Side-chain requirements of a nanobody designed against an HMA domain

An aspartate on a helix was the most distinctive residue of the site studied on the target, an HMA domain-containing protein from Acidobacteriaceae. Binding was never measured, and every structure and outcome described here is a computational prediction.

Target sequence: MFRRKFLQLATLASAGALAPMDALATVKTATYHVKGFSCITCATGLDTMLAKEKGIQSSKSTYPEGLVKVAYDPKQTNERSIVAFITDLGFTVDSNPA

Starting nanobody: EVQLVESGGGLVQAGESLRLSCAASGSIASYSSMGWYRQPPGKQREGVAAINIFGGTEYAESVKGRFAISKANAKNTVYLQMNSLRPEDTAVYYCKVRRRGVEYWGQGTQVTVSS

Predicted complex (target, then binder):
């Protein structure tokens, strides 16, 4: 009996990547009016940082208006945490989440 | 833990300038935001200037065009350049750093502007 290299075949059943069925979880959206957008990279920077946060599905920030739309999974995050994160980066959130 | 030390306050005449500094001890994470607040005599603390991690700034209307916030990341220091000072700018000035939902405040530095 010879020990040879084992290749793990754990990937056999995953050919049909149809995982969007787990997206039956409700995705919520919120829109914030944000101050501090005094640089063109502020919108891109904010979206980049939000995309790394737990529970954030997507975001779209608009320079110079400071309109920030966020899609999130309410099982993983909430608007209070999203507002706190935006504030941590040094922006001011003017309006309550819708 | 972040500790903040303000300096550069003092007594000046109206129309003069001061530069406040706030040195942060320890390491500041790259996601820290910084700002300056002031408390005039007998009034509540109010925001003066803020700078976000991308360099975007925000000013109180009463100081726009006269005050400028900046930071030196290599020195963990935030500055407030205060030009054309007026008696109504008299206050204790506080540095604030916000990091991961926690606000850290300095002890304050007195700025007194006489006519």
């Amino acid at each position: 009996m010879f020990r040879r290299k084992f290749l793990q075949l754990a990937t056999l059943a995953s050919a049909g990547a149809l995982a969007p069925m787990d997206a039956l979880a409700t995705v919520k959206t919120a829109t914030y009016h944000v101050k501090g957008f005094s640089c063109i990279t502020c919108a891109t920077g904010l979206d980049t940082m939000l995309a790394k946060e737990k529970g954030i599905q997507s975001s779209k920030s608009t320079y110079p208006e400071g309109l920030v739309k966020v899609a999130y999974d309410p099982k993983q995050t909430n608007e209070r945490s999203i507002v706190a994160f935006i504030t941590d980066l040094g922006f001011t959130v003017d309006s309550n989440p819708a | 833990e972040v500790q903040l030390v303000e300096s550069g306050g003092g007594l000046v005449q109206a129309g003069e300038s001061l530069r406040l500094s706030c040195a942060a001890s320890g390491s500041i994470a790259s996601y820290s935001s910084m700002g300056w607040y002031r408390q005039p005599p007998g009034k509540q603390r109010e925001g003066v200037a803020a700078i976000n991690i991308f360099g975007g700034t925000e000013y109180a209307e009463s100081v726009k065009g006269r005050f400028a916030i900046s930071k030196a990341n290599a020195k963990n220091t935030v500055y407030l350049q205060m030009n054309s000072l007026r008696p109504e700018d008299t206050a204790v000035y506080y540095c604030k750093v916000r990091r991961r939902g926690v606000e850290y405040w300095g002890q304050g530095t007195q700025v007194t502007v006489s006519s």

In the starting model, that aspartate, target Asp88, met binder Ser33 in CDR1 and Arg98 and Gly101 in CDR3. The binder's CDR2 lay against neighbouring loops and a largely nonpolar patch around target Leu46, Met49 and Phe91. Each trial made swaps in the parent sequence, meaning the best nanobody so far.

1. Asn52Asp scored far below the parent sequence. In CDR2, Asn52 had hydrogen-bonded to the backbone of target Gly36 and rested against Gly90 and Phe91, whereas the variant could not be placed reliably. Aspartate lacks the amide's hydrogen-bond donor, and its charge probably suited this close-packed spot poorly.

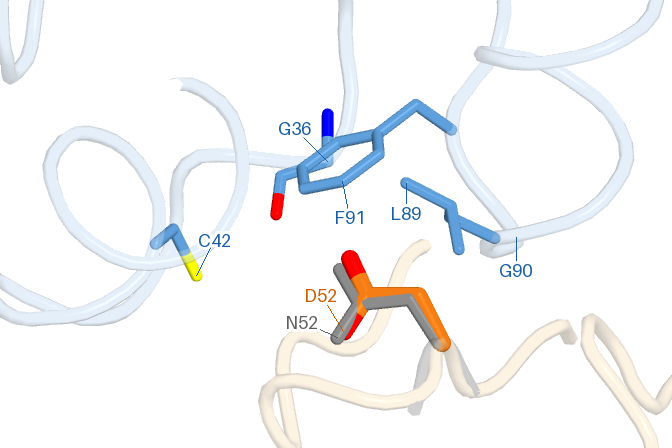
Asn52Asp overlaid on the parent's pose, with the old side chain gray, the new one orange, and target Gly36, Gly90 and Phe91 blue. Dashes in these pictures mark polar contacts in a single prediction; only those that persist from model to model count as bonds in the text.

2. With Arg98Ala/Arg100Ser in CDR3, computed binding went down sharply, and no dependable arrangement emerged. Arg98 had formed a salt bridge with target Asp88 and touched Thr87, while Arg100 only grazed Asp88. Losing the bridge was the likelier cause, although the swaps were not separated.

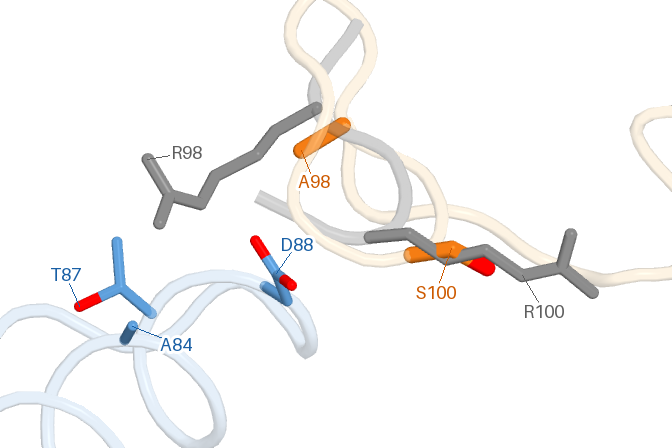
Arg98Ala/Arg100Ser beside target Ala84, Thr87 and Asp88.

3. Ile53Met/Phe54Leu was much less likely to bind, by the model. In CDR2, Ile53 had met target Leu89 through both backbone and side chain, and Phe54 had covered the nonpolar patch. The variant's placement was uncertain, and this trial alone could not divide the blame.

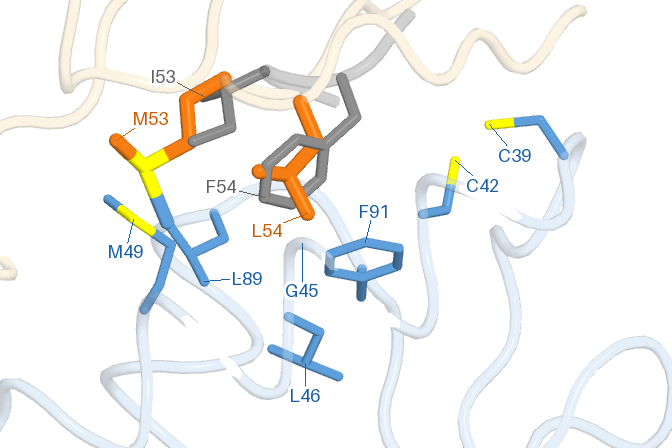
Ile53Met/Phe54Leu with target Leu46, Met49, Leu89 and Phe91.

4. Phe54Leu alone scored below the parent sequence. Leucine still reached target Gly45, Leu46, Met49 and Phe91, though not Cys42. A broad, flat ring presumably filled the patch better than a smaller, branched side chain. The milder loss suggested that Ile53Met had added to the damage in trial 3.

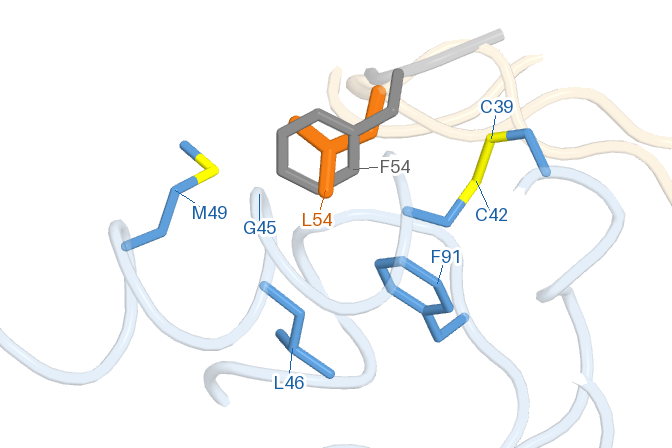
Phe54Leu among target Cys42, Gly45, Leu46, Met49 and Phe91.

5. Computed binding went up with Gly101Arg, which was carried forward. This CDR3 position kept its backbone hydrogen bond to target Asp88, while the new side chain lay against Ala84 and formed a salt bridge with Asp88. Binder Ser33 also gained contact with target Gly90. A long, positive side chain seemed to suit helix surface that glycine could not reach.

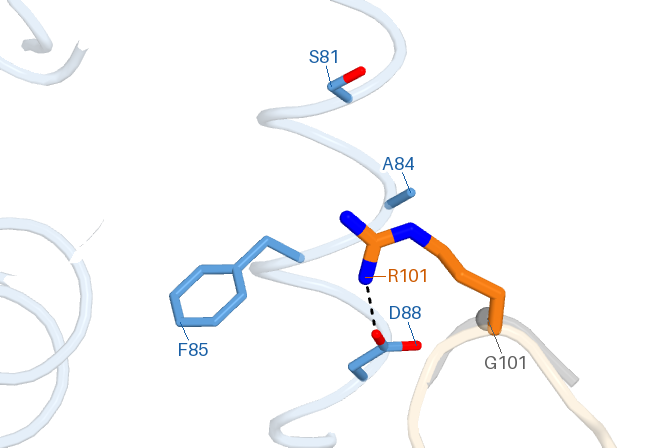
Gly101Arg alongside target Ser81, Ala84, Phe85 and Asp88.

6. Phe54Tyr/Arg101Gln scored far below the new parent sequence. Tyrosine hydrogen-bonded to the backbone of target Gly45 but gave up Leu46 and Met49. Glutamine lost the salt bridge to target Asp88, and binder Thr57 lost a hydrogen bond to target Ser38. Either a hydroxyl in the nonpolar patch or the missing charge could have contributed.

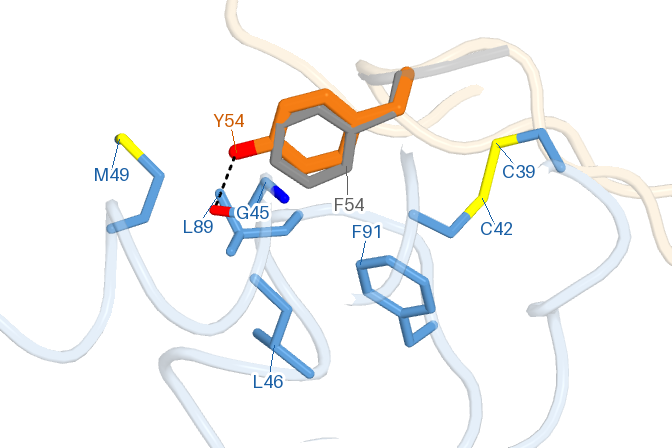
Phe54Tyr with target Gly45, Leu46, Met49 and Phe91.

7. Ser33Gly/Phe54His made the nanobody far less likely to bind, by the model, which found no convincing complex. Ser33 had bonded to the backbone of target Asp88 and touched Gly90. Histidine offered the nonpolar patch a smaller, more polar ring, a plausible liability that this pairing did not isolate.

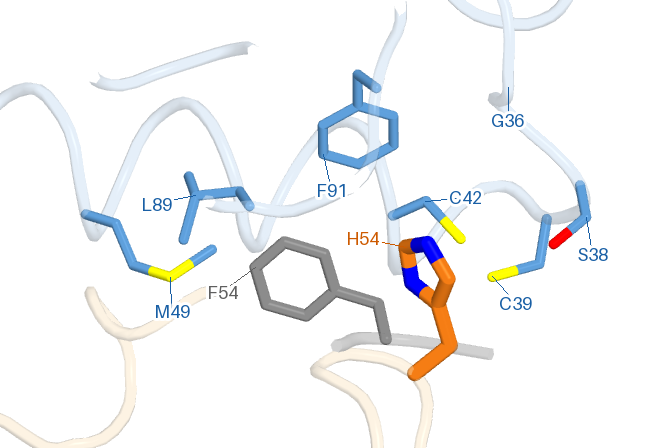
Phe54His near target Cys42, Met49, Leu89 and Phe91.

8. After Glu103Asp, computed binding went down. Neither residue at this CDR3 position held a lasting contact with the target, and binder Arg100 even gained a backbone hydrogen bond to target Asp88. The contacts did not explain the decline.

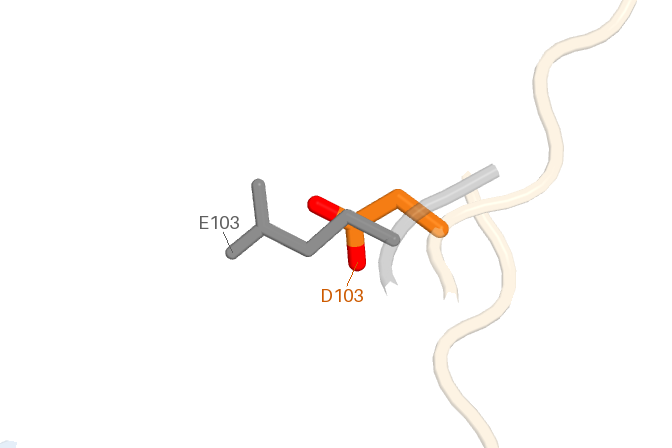
Glu103Asp, with no target residue near enough to draw.

9. Gly55Ala/Arg101Lys scored below the parent sequence. In CDR2, alanine only brushed target Ser38, as glycine had. Lysine kept the contact with target Ala84 and the backbone bond to Asp88, but not the salt bridge. The cost may have come from that loss or from restricting a flexible glycine position.

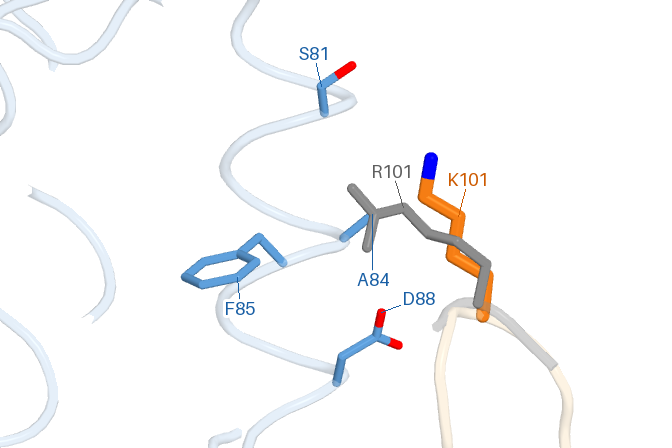
Arg101Lys beside target Ser81, Ala84, Phe85 and Asp88.

10. Ser32Gly left computed binding essentially unchanged and was not kept. Both residues at this CDR1 position merely skimmed target Asp88, so the serine hydroxyl apparently contributed little.

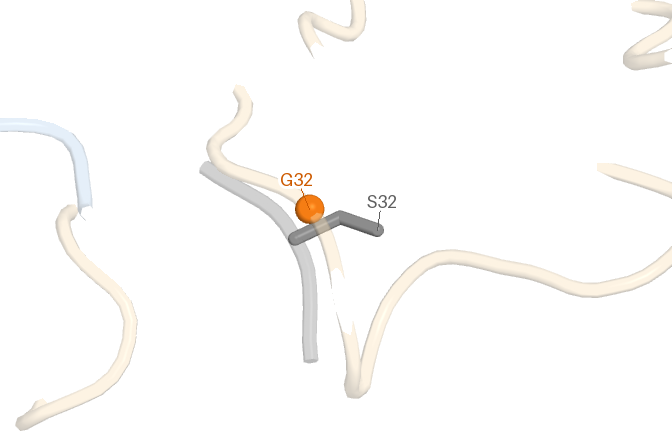
Ser32Gly, with no target residue within drawing range.

11. Arg98His scored far below the parent sequence. Histidine still touched target Thr87, but a hydrogen bond replaced the salt bridge and packing at Asp88. Because histidine is shorter and mostly neutral, this single swap pointed to arginine's reach and charge, consistent with trial 2.

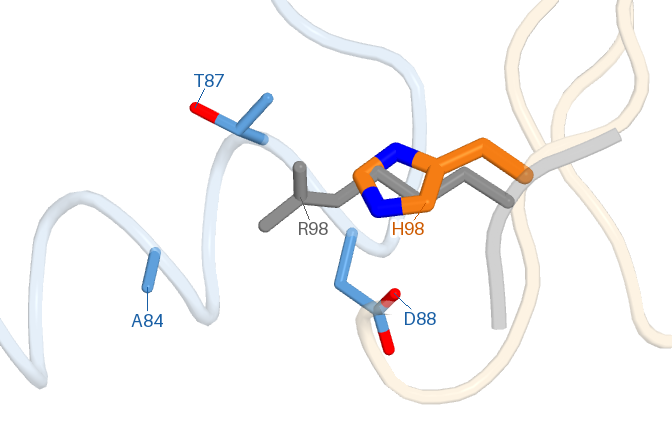
Arg98His facing target Ala84, Thr87 and Asp88.

12. Computed binding dropped steeply with Ser33Tyr, and the nanobody had no well-defined position. Serine had sat close against the target backbone at Asp88 and Gly90, where there was probably no room for an aromatic ring.

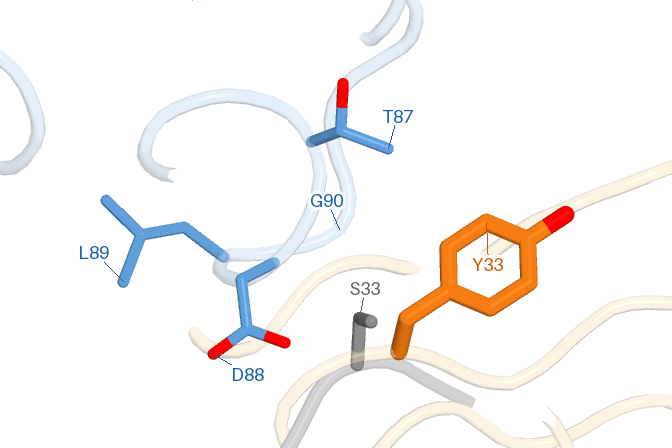
Ser33Tyr next to target Thr87, Asp88, Leu89 and Gly90.

13. Ala50Leu/Thr57Asp was more likely to bind, by the model, and both CDR2 swaps entered the parent sequence. Leucine reached target Gly90, where alanine had made no stable contact, and aspartate preserved both hydrogen bonds to target Ser38. Binder Ser33 and Arg100 gained backbone bonds to target Asp88, although Arg98 lost its packing there. Filling a gap with leucine may have helped, but neither swap was tested alone.

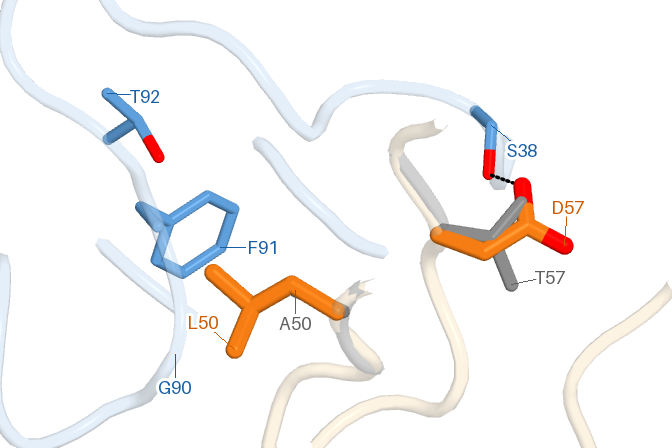
Ala50Leu/Thr57Asp with target Ser38, Gly90, Phe91 and Thr92.

14. Ile53Tyr scored below this parent sequence. The backbone bond and packing with target Leu89 survived, while binder Ser32 gained contacts with target Asp88 and binder Arg100 lost its bond to it. The bulkier ring may have shifted the loops, though the contacts gave no clear cause.

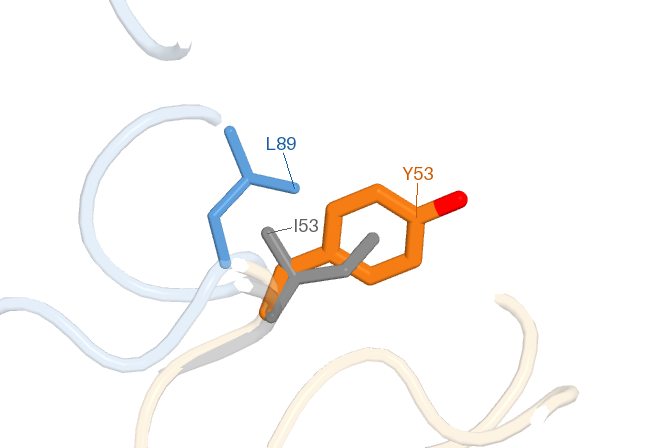
Ile53Tyr against target Leu89.

15. With Ser33Gly alone, computed binding went up, and the swap was retained. Glycine kept the bond between its backbone and that of target Asp88 but no longer touched Gly90. Binder Glu58 gained a hydrogen bond to the backbone of target Thr92, and binder Arg98 packed against target Asp88 again. Removing the side chain perhaps allowed a closer fit. This cast suspicion on Phe54His in trial 7, although the parent sequence had since changed.

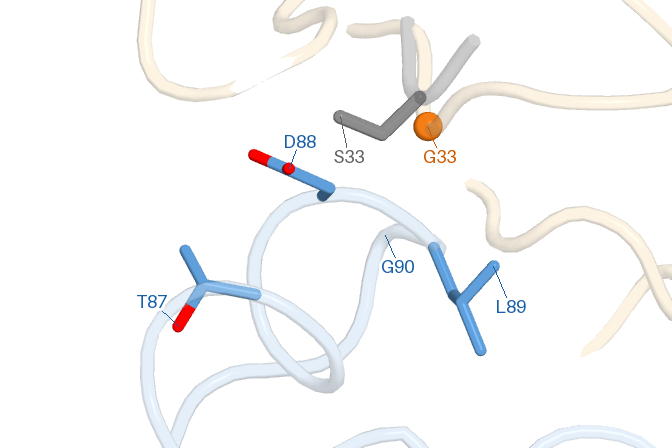
Ser33Gly beside target Thr87, Asp88, Leu89 and Gly90.

16. Arg100Lys scored about level with the parent sequence, which stayed in place. The hydrogen bond to target Asp88 persisted, presumably because it came from the binder's backbone. Binder Glu58 lost its bond to the backbone of target Thr92 at no evident cost.

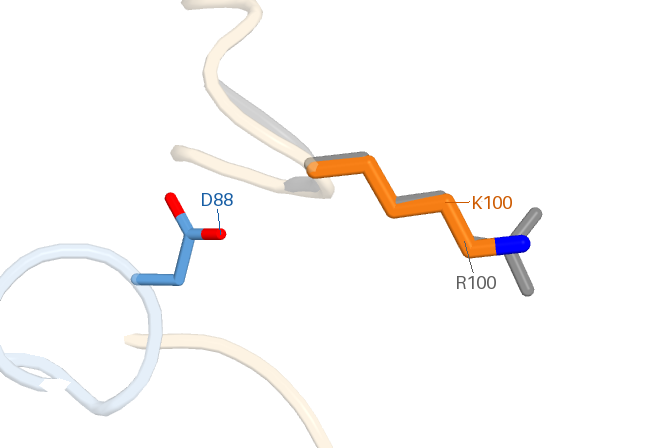
Arg100Lys near target Asp88.

17. Arg101Lys was about as likely to bind as the parent sequence, by the model, and was not adopted. By now Arg101 no longer formed a salt bridge with target Asp88. Lysine kept the Ala84 contact and the backbone bond to Asp88, losing a hydrogen bond to target Ser81 but also a close approach to the like-charged target Arg80. These changes may have cancelled out.

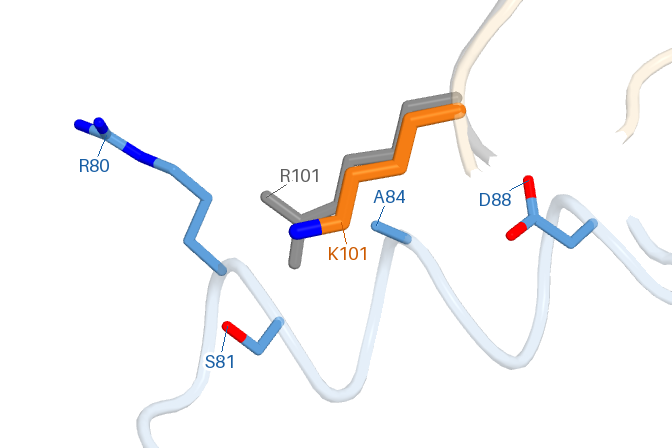
Arg101Lys with target Arg80, Ser81, Ala84 and Asp88.

The best design came from trial 15, carried Ser33Gly/Ala50Leu/Thr57Asp/Gly101Arg, and scored far above the starting nanobody.

Final sequence: EVQLVESGGGLVQAGESLRLSCAASGSIASYSGMGWYRQPPGKQREGVALINIFGGDEYAESVKGRFAISKANAKNTVYLQMNSLRPEDTAVYYCKVRRRRVEYWGQGTQVTVSS

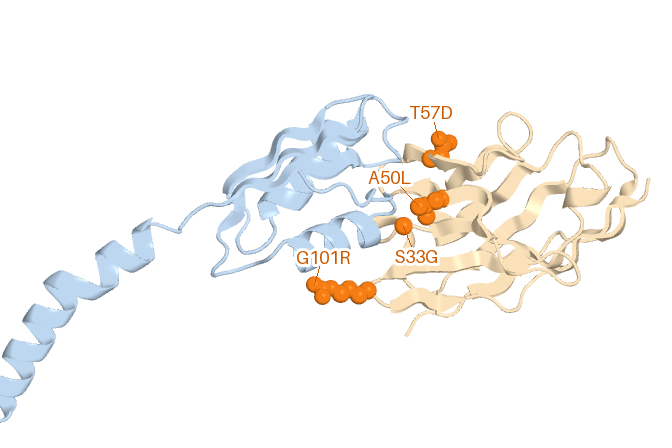
The final complex, with the target pale blue, the binder pale orange and side chains that differ from the start as orange spheres.

The predictions favored a binder anchored at two places. Around target Asp88, they preferred a salt bridge from binder Arg98, supported by backbone hydrogen bonds from positions 33, 100 and 101. Glycine did best at 33, while either arginine or lysine served at 100 and 101 in the final background. At the target's nonpolar patch, they preferred binder Phe54, with a neutral amide at 52 and isoleucine at 53. Binder Leu50 and Asp57 were favored as a pair, with Asp57 and Glu58 supplying polar contacts to target Ser38 and Thr92. The predictions argued against a negative charge at 52, bulky rings at 33 or 53, a smaller or more polar residue at 54, a shorter, neutral one at 98, and shortening Glu103.